# An antibody Fv against a YCII-related domain

The starting design is an antibody Fv that lies across a helical face of its target, a YCII-related domain-containing protein from Pseudomonadota. Every structure and every effect on binding described here is computed, not measured.

Target sequence: MFVVLLTYTKPMDAVEAVRGIHREFLDRLYQQDILLASGPQIPKTGGVLIARGGRSKDELMDILREDPFYIQDMATYNIIEFDPVKHHAAIKDLL

Starting design: VH: EVQLVQSGPELKKPGASVKVSCKASGYTFTNLYINWVRQAPGQGLEWMGWINTKGGRTTYADDFKGRFVFSLDTSVSTAYLQISSLKAEDTAVYYCERLAPERNWGQGTLVTVSS VL: DIQVTQSPSSLSASVGDRVTITCITSTDVDDGINWYQQKPGKVPKLLISGADTLHPGVPSRFSGSGSGTDFTLTISSLQPEDVATYYCLQDFGSPYTFGQGTKVEIK

The two are predicted to dock like this:
Amino acid sequence: MFVVLLTYTKPMDAVEAVRGIHREFLDRLYQQDILLASGPQIPKTGGVLIARGGRSKDELMDILREDPFYIQDMATYNIIEFDPVKHHAAIKDLL
Amino acid sequence: EVQLVQSGPELKKPGASVKVSCKASGYTFTNLYINWVRQAPGQGLEWMGWINTKGGRTTYADDFKGRFVFSLDTSVSTAYLQISSLKAEDTAVYYCERLAPERNWGQGTLVTVSS
Amino acid sequence: DIQVTQSPSSLSASVGDRVTITCITSTDVDDGINWYQQKPGKVPKLLISGADTLHPGVPSRFSGSGSGTDFTLTISSLQPEDVATYYCLQDFGSPYTFGQGTKVEIK
């Protein structure tokens, strides 16, 4: 599985101009069963994506290069791959 | 700077077609999303949908699925709205809007449909 | 589709009054509300993005607040040039949805 940490690199006005099309991009990843969850950090200094396994880190980054936030240089991306050796039973089939 | 210049007003009869253009200048056209927004006379704003200028992917609001078609000509940095089988209720100002990297509105195109 | 209900549909106030306009969404849109001002015969102008971010060049008497489903645009001291129709737009989920507008007039 992956945790993707986004850190904003532009003022919030600029980020917010792109955020609607960023969410549309995320909706496509949900439809492809790539993402499990996403949302803003608290405080809103960036975002977090939770992605399913089954791809390499490099394959996931290739997908994320199509994110409007990446294209418009609104955020940096830190991809953390981990093995979910312990998990809640409710998400067993989503890993 | 970045400008969105729309085609001039149109006067049409019911049943005709119209094609509104929205020309972008000053920016790389293929890195944009273009929104289309309708405003009937004396009425509020209606979001019609968008087109991704990189691959031409479209999304339409439900009321605009069918007779309304978004398209592109990337060689002249232009987005188009085509409306077929025009009805009197299509009389409105049609705006294009660029969302990023800087938000801009076109000046609007009045389409009048009357017999 | 996400429904957006704006209230009031119109209001009339005196110069210097505090004015509030409310926007309510049918589902949680986080902070995905933008506020636009439109003067007669003009293109809409962005005032507030992301519920509370003032767009550059917009007077500081305009402010936005809220998250989730309940949002407010506030004009702290109404000026004659603020006579316009105001719209909220949700851009959290496609299709995007405008509120029906609030016409603001001076008494």

Numbering runs sequentially along each chain, without a standard antibody scheme. Binder residues are marked VH or VL, and unmarked residues belong to the target.

The light chain covers the early part of the target stretch from M12 to R28. VL T53 sits by M12, D13 and E16, VL D31 forms salt bridges with R19, R23 and K44, and VL Y96 rests on G20. The heavy chain continues along the helix, with VH Y33 on I21 and VH W50 on E24. It also reaches a second helical region, where VH K54 pairs with E66. Each trial makes one mutation in the best design so far.

## CDR-H3 and CDR-L1

Is VH P101→A predicted to be deleterious to binding of the target? No, it is advantageous, and the mutation is carried forward. The proline in CDR-H3 only grazes Q72, whereas alanine packs on A14 and makes a backbone hydrogen bond to Q72. Nearby, VH L32 gains contact with Q72 as VH N31 loses its backbone hydrogen bond there, and VL D52 no longer sits close to the like charge of E16. Proline restricts the backbone and has no amide hydrogen to donate, so replacing it may let the loop settle more closely against the target.

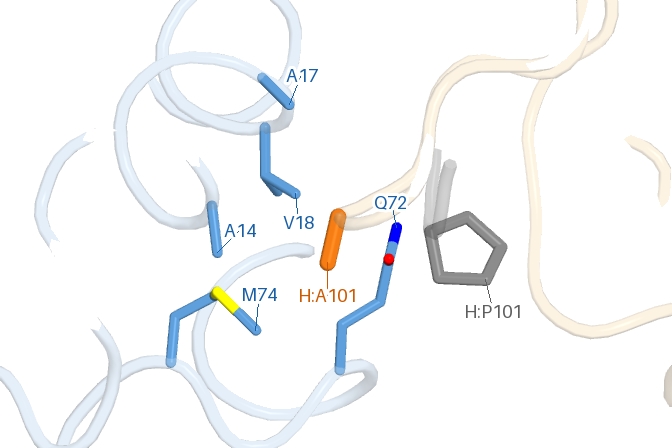
VH P101→A is shown near target A14, A17 and Q72, with the old side chain gray, the new one orange and target residues blue. In every panel, a dashed line is a polar contact in that particular model; the discussion ignores those that don't recur across predictions.

Does VL D31→F reduce the binder's predicted affinity for the target? Yes, it seems to fall sharply, and aspartate stays. At this stage the CDR-L1 aspartate forms salt bridges with R19 and K44, while lying close to the like charge of E16. Phenylalanine puts an uncharged ring among these charged residues. However, the mutant has no reliable modelled pose, so we cannot tell whether the lost charge, the new ring or something else is responsible.

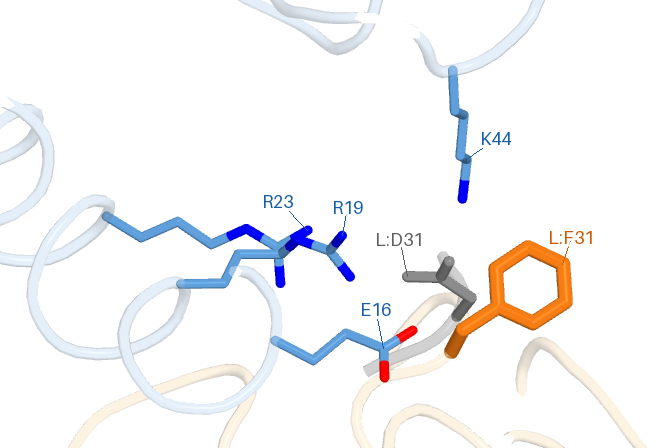
VL D31→F is shown with target E16, R19, R23 and K44.

## CDR-L2 near M12, D13 and E16

Is modelled binding lower or higher after VL T53→V? It is higher, and valine is kept. Threonine packs on D13 and hydrogen-bonds to E16. Valine has nearly the same shape, with a methyl in place of the hydroxyl, and it packs on M12, D13 and E16 together. Acidic side chains have nonpolar carbons too, and covering these along with the methionine may be worth more than an exposed hydrogen bond.

Other contacts shift as well. VL D30 loses its salt bridges to R23 and K44, VL D31 gains one to R23, and VL D91 comes to rest on G20. VH R103 trades packing on A17 for a hydrogen bond to its backbone. The gain therefore need not be entirely local.

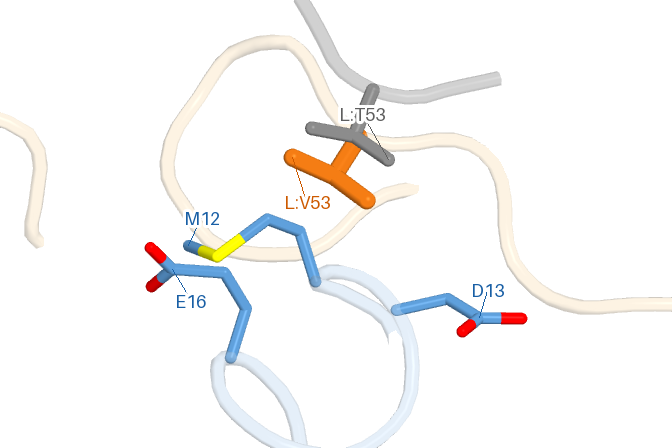
VL T53→V is shown with target M12, D13 and E16.

Is VL V53→K expected to harm binding? Yes, severely, so valine remains. A positive charge might look attractive beside D13 and E16, but the valine's packing on these residues and M12 gives way to a complex that cannot be placed with confidence. Set against threonine and valine, the result suggests that this spot suits a short, branched side chain better than a long, charged one.

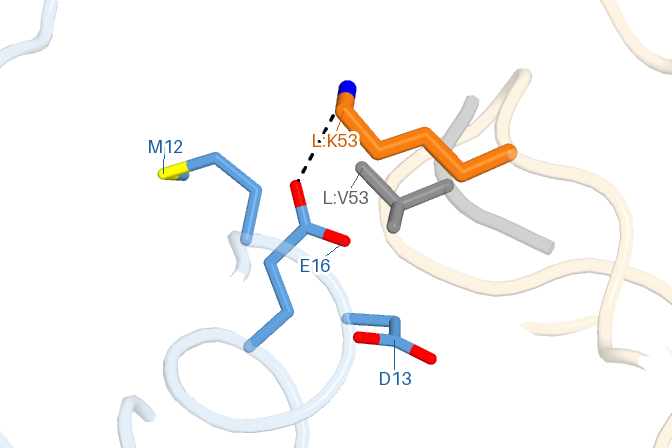
VL V53→K is shown with target M12, D13 and E16.

Does VL P56→W reduce the computed affinity? No, it seems steady, and the best design so far keeps its proline. Proline packs on D13, while the tryptophan variant meets the same residue through a backbone hydrogen bond. Elsewhere, VH Y33 loses its packing on P68. The large ring finds no packing of its own on the target, which may explain why the extra bulk brings nothing.

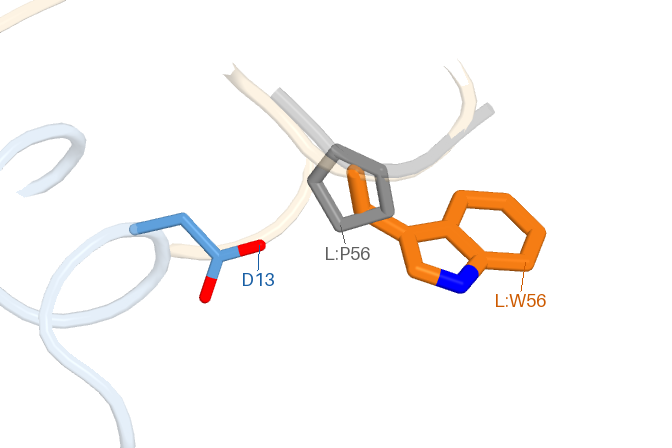
VL P56→W is shown with target D13.

## Along the helix from A17 to E24

Is binding predicted to be lower or higher after VH W50→N? It is lower, and the tryptophan is retained. In CDR-H2, its broad ring packs on both I21 and E24. Asparagine offers a hydrogen bond to E24 but gives up that packing. The likely lesson is that a small polar group cannot replace a surface that covers an exposed isoleucine and the glutamate one helical turn along.

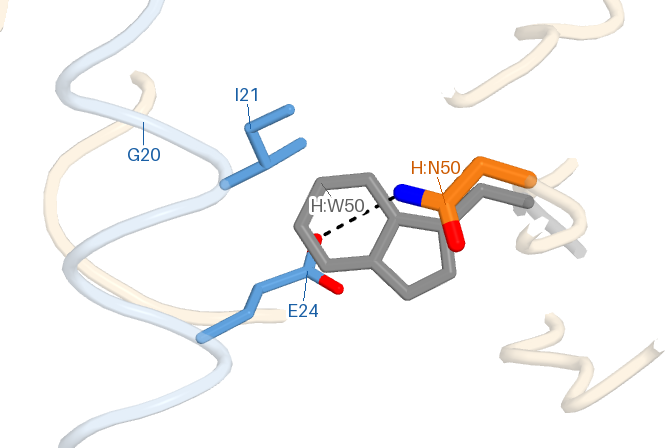
VH W50→N is shown with target G20, I21 and E24.

Is VL H55→Y deleterious to modelled binding? No, it is neutral, and it is not adopted. By now this CDR-L2 histidine only brushes A17, and tyrosine makes no lasting contact with the target. The backbone hydrogen bond between VH L99 and Q72 also disappears, at no evident cost. Position 55 appears too peripheral for an exchange of rings to matter.

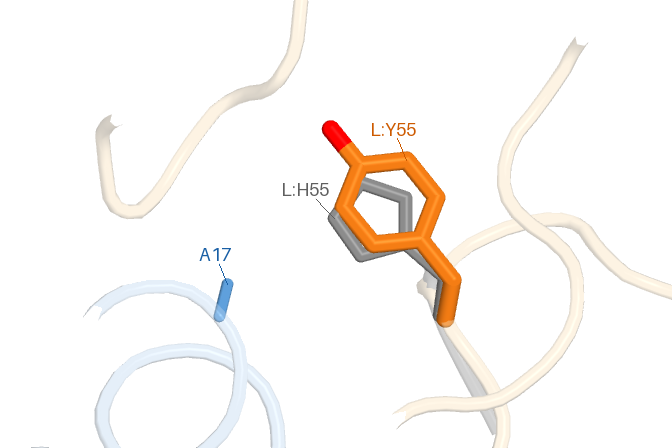
VL H55→Y is shown with target A17.

Does VL Y96→W lower the expected affinity? No, affinity seems to increase, and tryptophan joins the best design so far. The CDR-L3 tyrosine packs on G20 and hydrogen-bonds to its backbone. Tryptophan loses that bond but spreads over both G20 and I21. Because glycine has no side chain, it leaves a shallow patch on the helix where a flat ring can lie close. The larger ring probably benefits from covering that patch while also reaching the hydrophobic isoleucine.

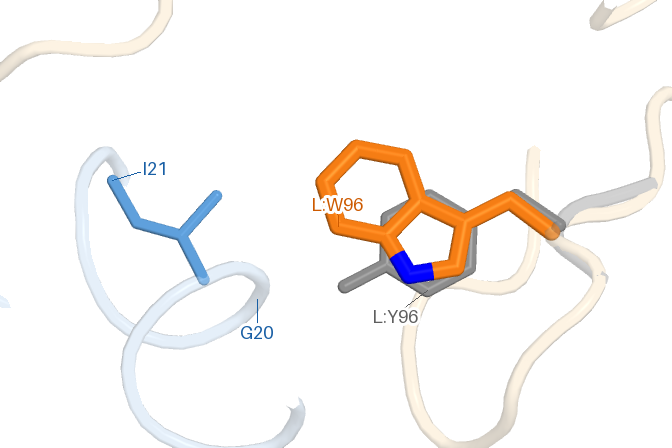
VL Y96→W is shown with target G20 and I21.

Is computed binding lower or higher after VL G32→T? It is lower, so glycine stays in CDR-L1. Glycine makes only glancing contact with R23. Threonine packs on that arginine, but VL F92 loses its own packing there. The added side chain may displace a better partner for R23, or it may strain a loop that relies on glycine's flexibility.

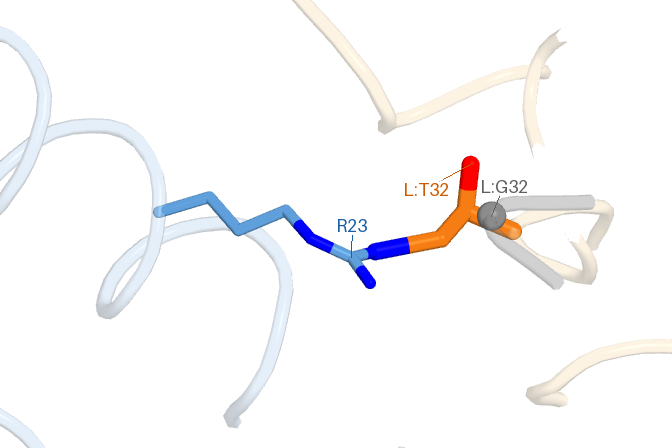
VL G32→T is shown with target R23.

## Beside the target's charged side chains

Is VH K54→R predicted to be harmful? No, it is neutral, and lysine is left in place. The CDR-H2 lysine forms a salt bridge with E66. Arginine preserves the bridge and adds some packing on the same glutamate. Either positive side chain seems to serve, and the extra contact brings no clear benefit.

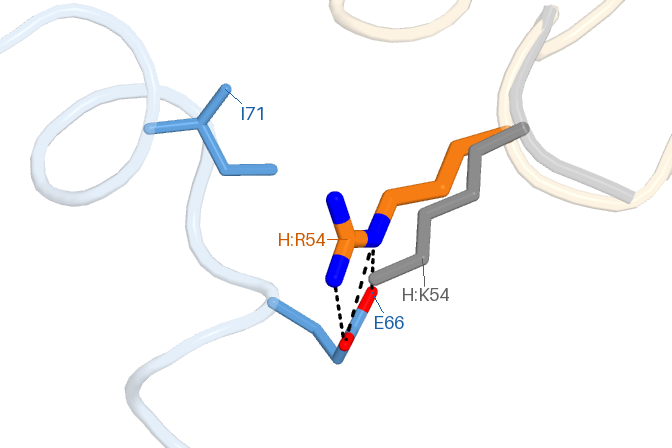
VH K54→R is shown with target E66 and I71.

Does VL F92→M reduce the modelled affinity? No, it appears to hold steady, and phenylalanine remains. Both side chains pack on R23 from CDR-L3. This suggests that a nonpolar surface against the long arginine side chain is enough, and that it need not be aromatic.

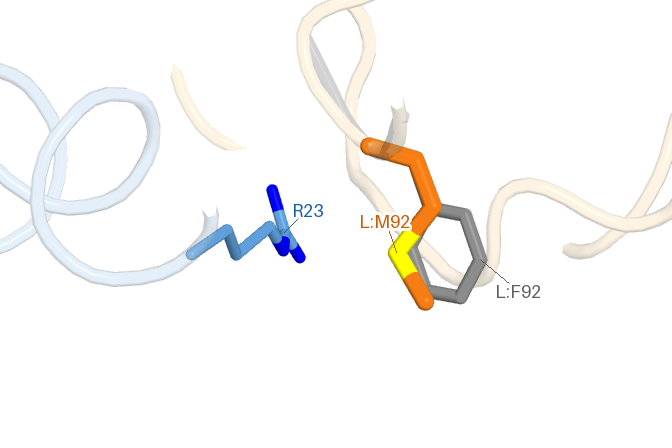
VL F92→M is shown with target R23.

Is binding expected to be lower or higher after VL G50→R? It is much lower, and the mutation is discarded. This CDR-L2 glycine is just within reach of E16, so arginine might seem a natural partner for the glutamate. Yet no dependable pose emerges for the mutant. There may be too little room for a long side chain, or the loop may need a backbone shape that glycine adopts most easily.

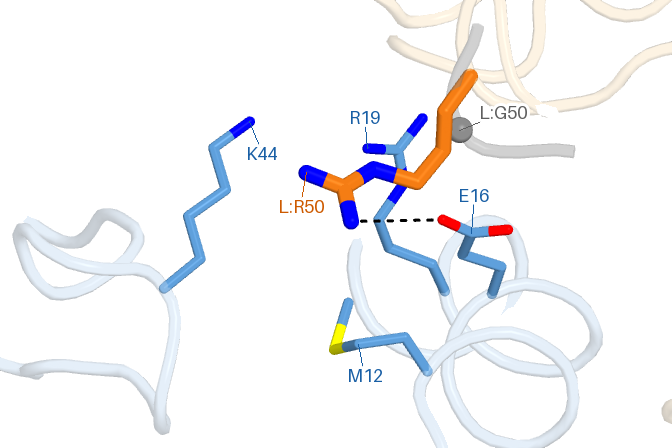
VL G50→R is shown with target M12, E16, R19 and K44.

Is VH Y33→S deleterious to predicted binding? Yes, strongly so, and tyrosine is kept. From CDR-H1, it packs on I21 and E24 and hydrogen-bonds to E24. With serine, the Fv takes a different pose, in which this residue hydrogen-bonds to target Q31 and, through the backbone, to target Q32. Serine retains a hydroxyl but lacks the ring and its reach. The move suggests that tyrosine helps hold the Fv in place on the helix.

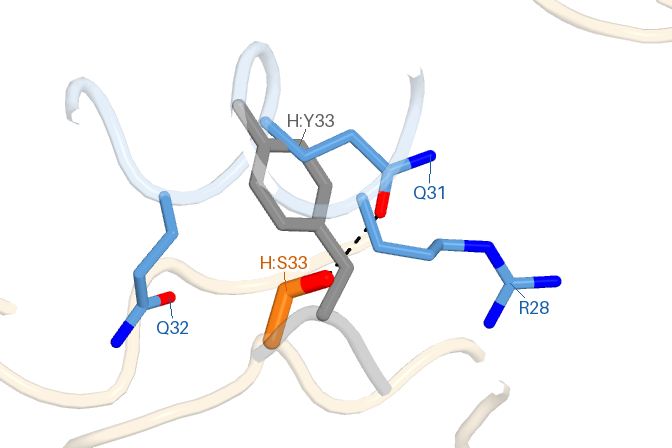
VH Y33→S is shown with target R28, Q31 and Q32, with the old binder laid onto the new pose.

Does VL D31→Y reduce the predicted affinity? No, it seems steady, and the design keeps aspartate. Here the aspartate bridges to R23 and K44 and still lies near E16, while tyrosine makes only faint contact with R23. The salt bridges are evidently dispensable in this design, perhaps because losing them also relieves repulsion from E16.

Phenylalanine fared far worse at this position, so neither lost charge nor ring size alone can explain both results. Tyrosine's hydroxyl may suit the polar surroundings, but the design has also gained VL V53 and VL W96 since that trial. The contacts do not settle the matter.

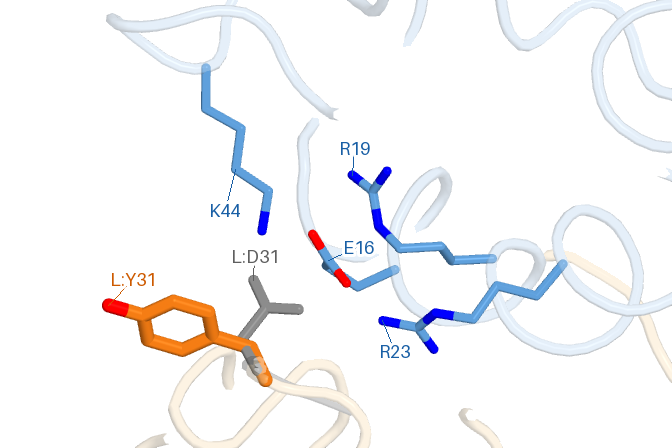
VL D31→Y is shown with target E16, R19, R23 and K44.

Is modelled binding lower or higher after VL G50→Y? It is far lower, and glycine is retained. Its light contact with E16 again gives way to a complex with no trustworthy pose. Since a charged chain and a neutral ring both fare badly, crowding or backbone strain is a likelier cause than charge.

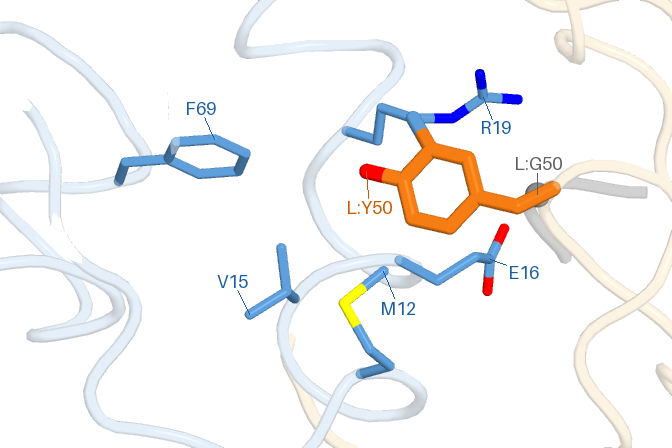
VL G50→Y is shown with target M12, V15, E16, R19 and F69.

## The whole interface

The best design overall carries VH P101→A, VL T53→V and VL Y96→W. Its predicted binding is far better than that of the starting design, and its interface is modelled with confidence.

Final design: VH: EVQLVQSGPELKKPGASVKVSCKASGYTFTNLYINWVRQAPGQGLEWMGWINTKGGRTTYADDFKGRFVFSLDTSVSTAYLQISSLKAEDTAVYYCERLAAERNWGQGTLVTVSS VL: DIQVTQSPSSLSASVGDRVTITCITSTDVDDGINWYQQKPGKVPKLLISGADVLHPGVPSRFSGSGSGTDFTLTISSLQPEDVATYYCLQDFGSPWTFGQGTKVEIK

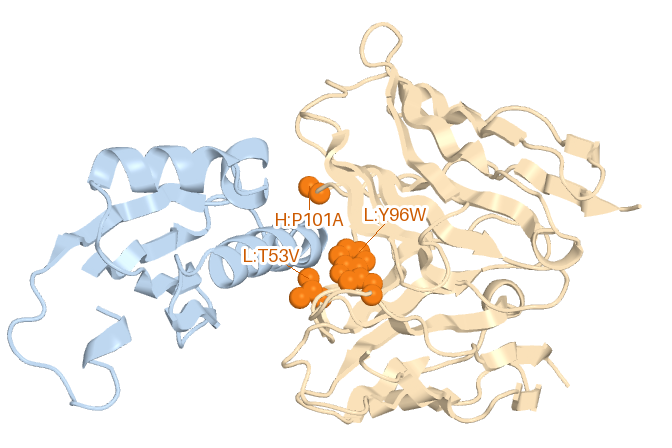
The whole final complex is shown with the target pale blue, the binder pale orange and the side chains that differ from the start as orange spheres.

What does this target want from a binder? The predictions favor broad aromatic cover over G20, I21 and E24, supplied by VL W96, VH Y33 and VH W50. They also favor a compact, nonpolar side chain at VL 53 against M12, D13 and E16, and alanine over proline at VH 101, beside A14 and Q72.

There is more freedom around the edges. Lysine or arginine at VH 54 can pair with E66, and phenylalanine or methionine at VL 92 can cover R23. The substitutions tried at VL 55 and VL 56 make little difference, and VL 31 accepts aspartate or tyrosine.

The predictions argue against shrinking the heavy-chain aromatics to small polar residues, replacing the glycines at VL 32 and VL 50 with bulkier ones, and placing lysine at VL 53. Phenylalanine at VL 31 also calls for caution. Although this face of the target is rich in charges, the modelled gains come with closer packing, and adding a positive charge beside its acidic residues does not help.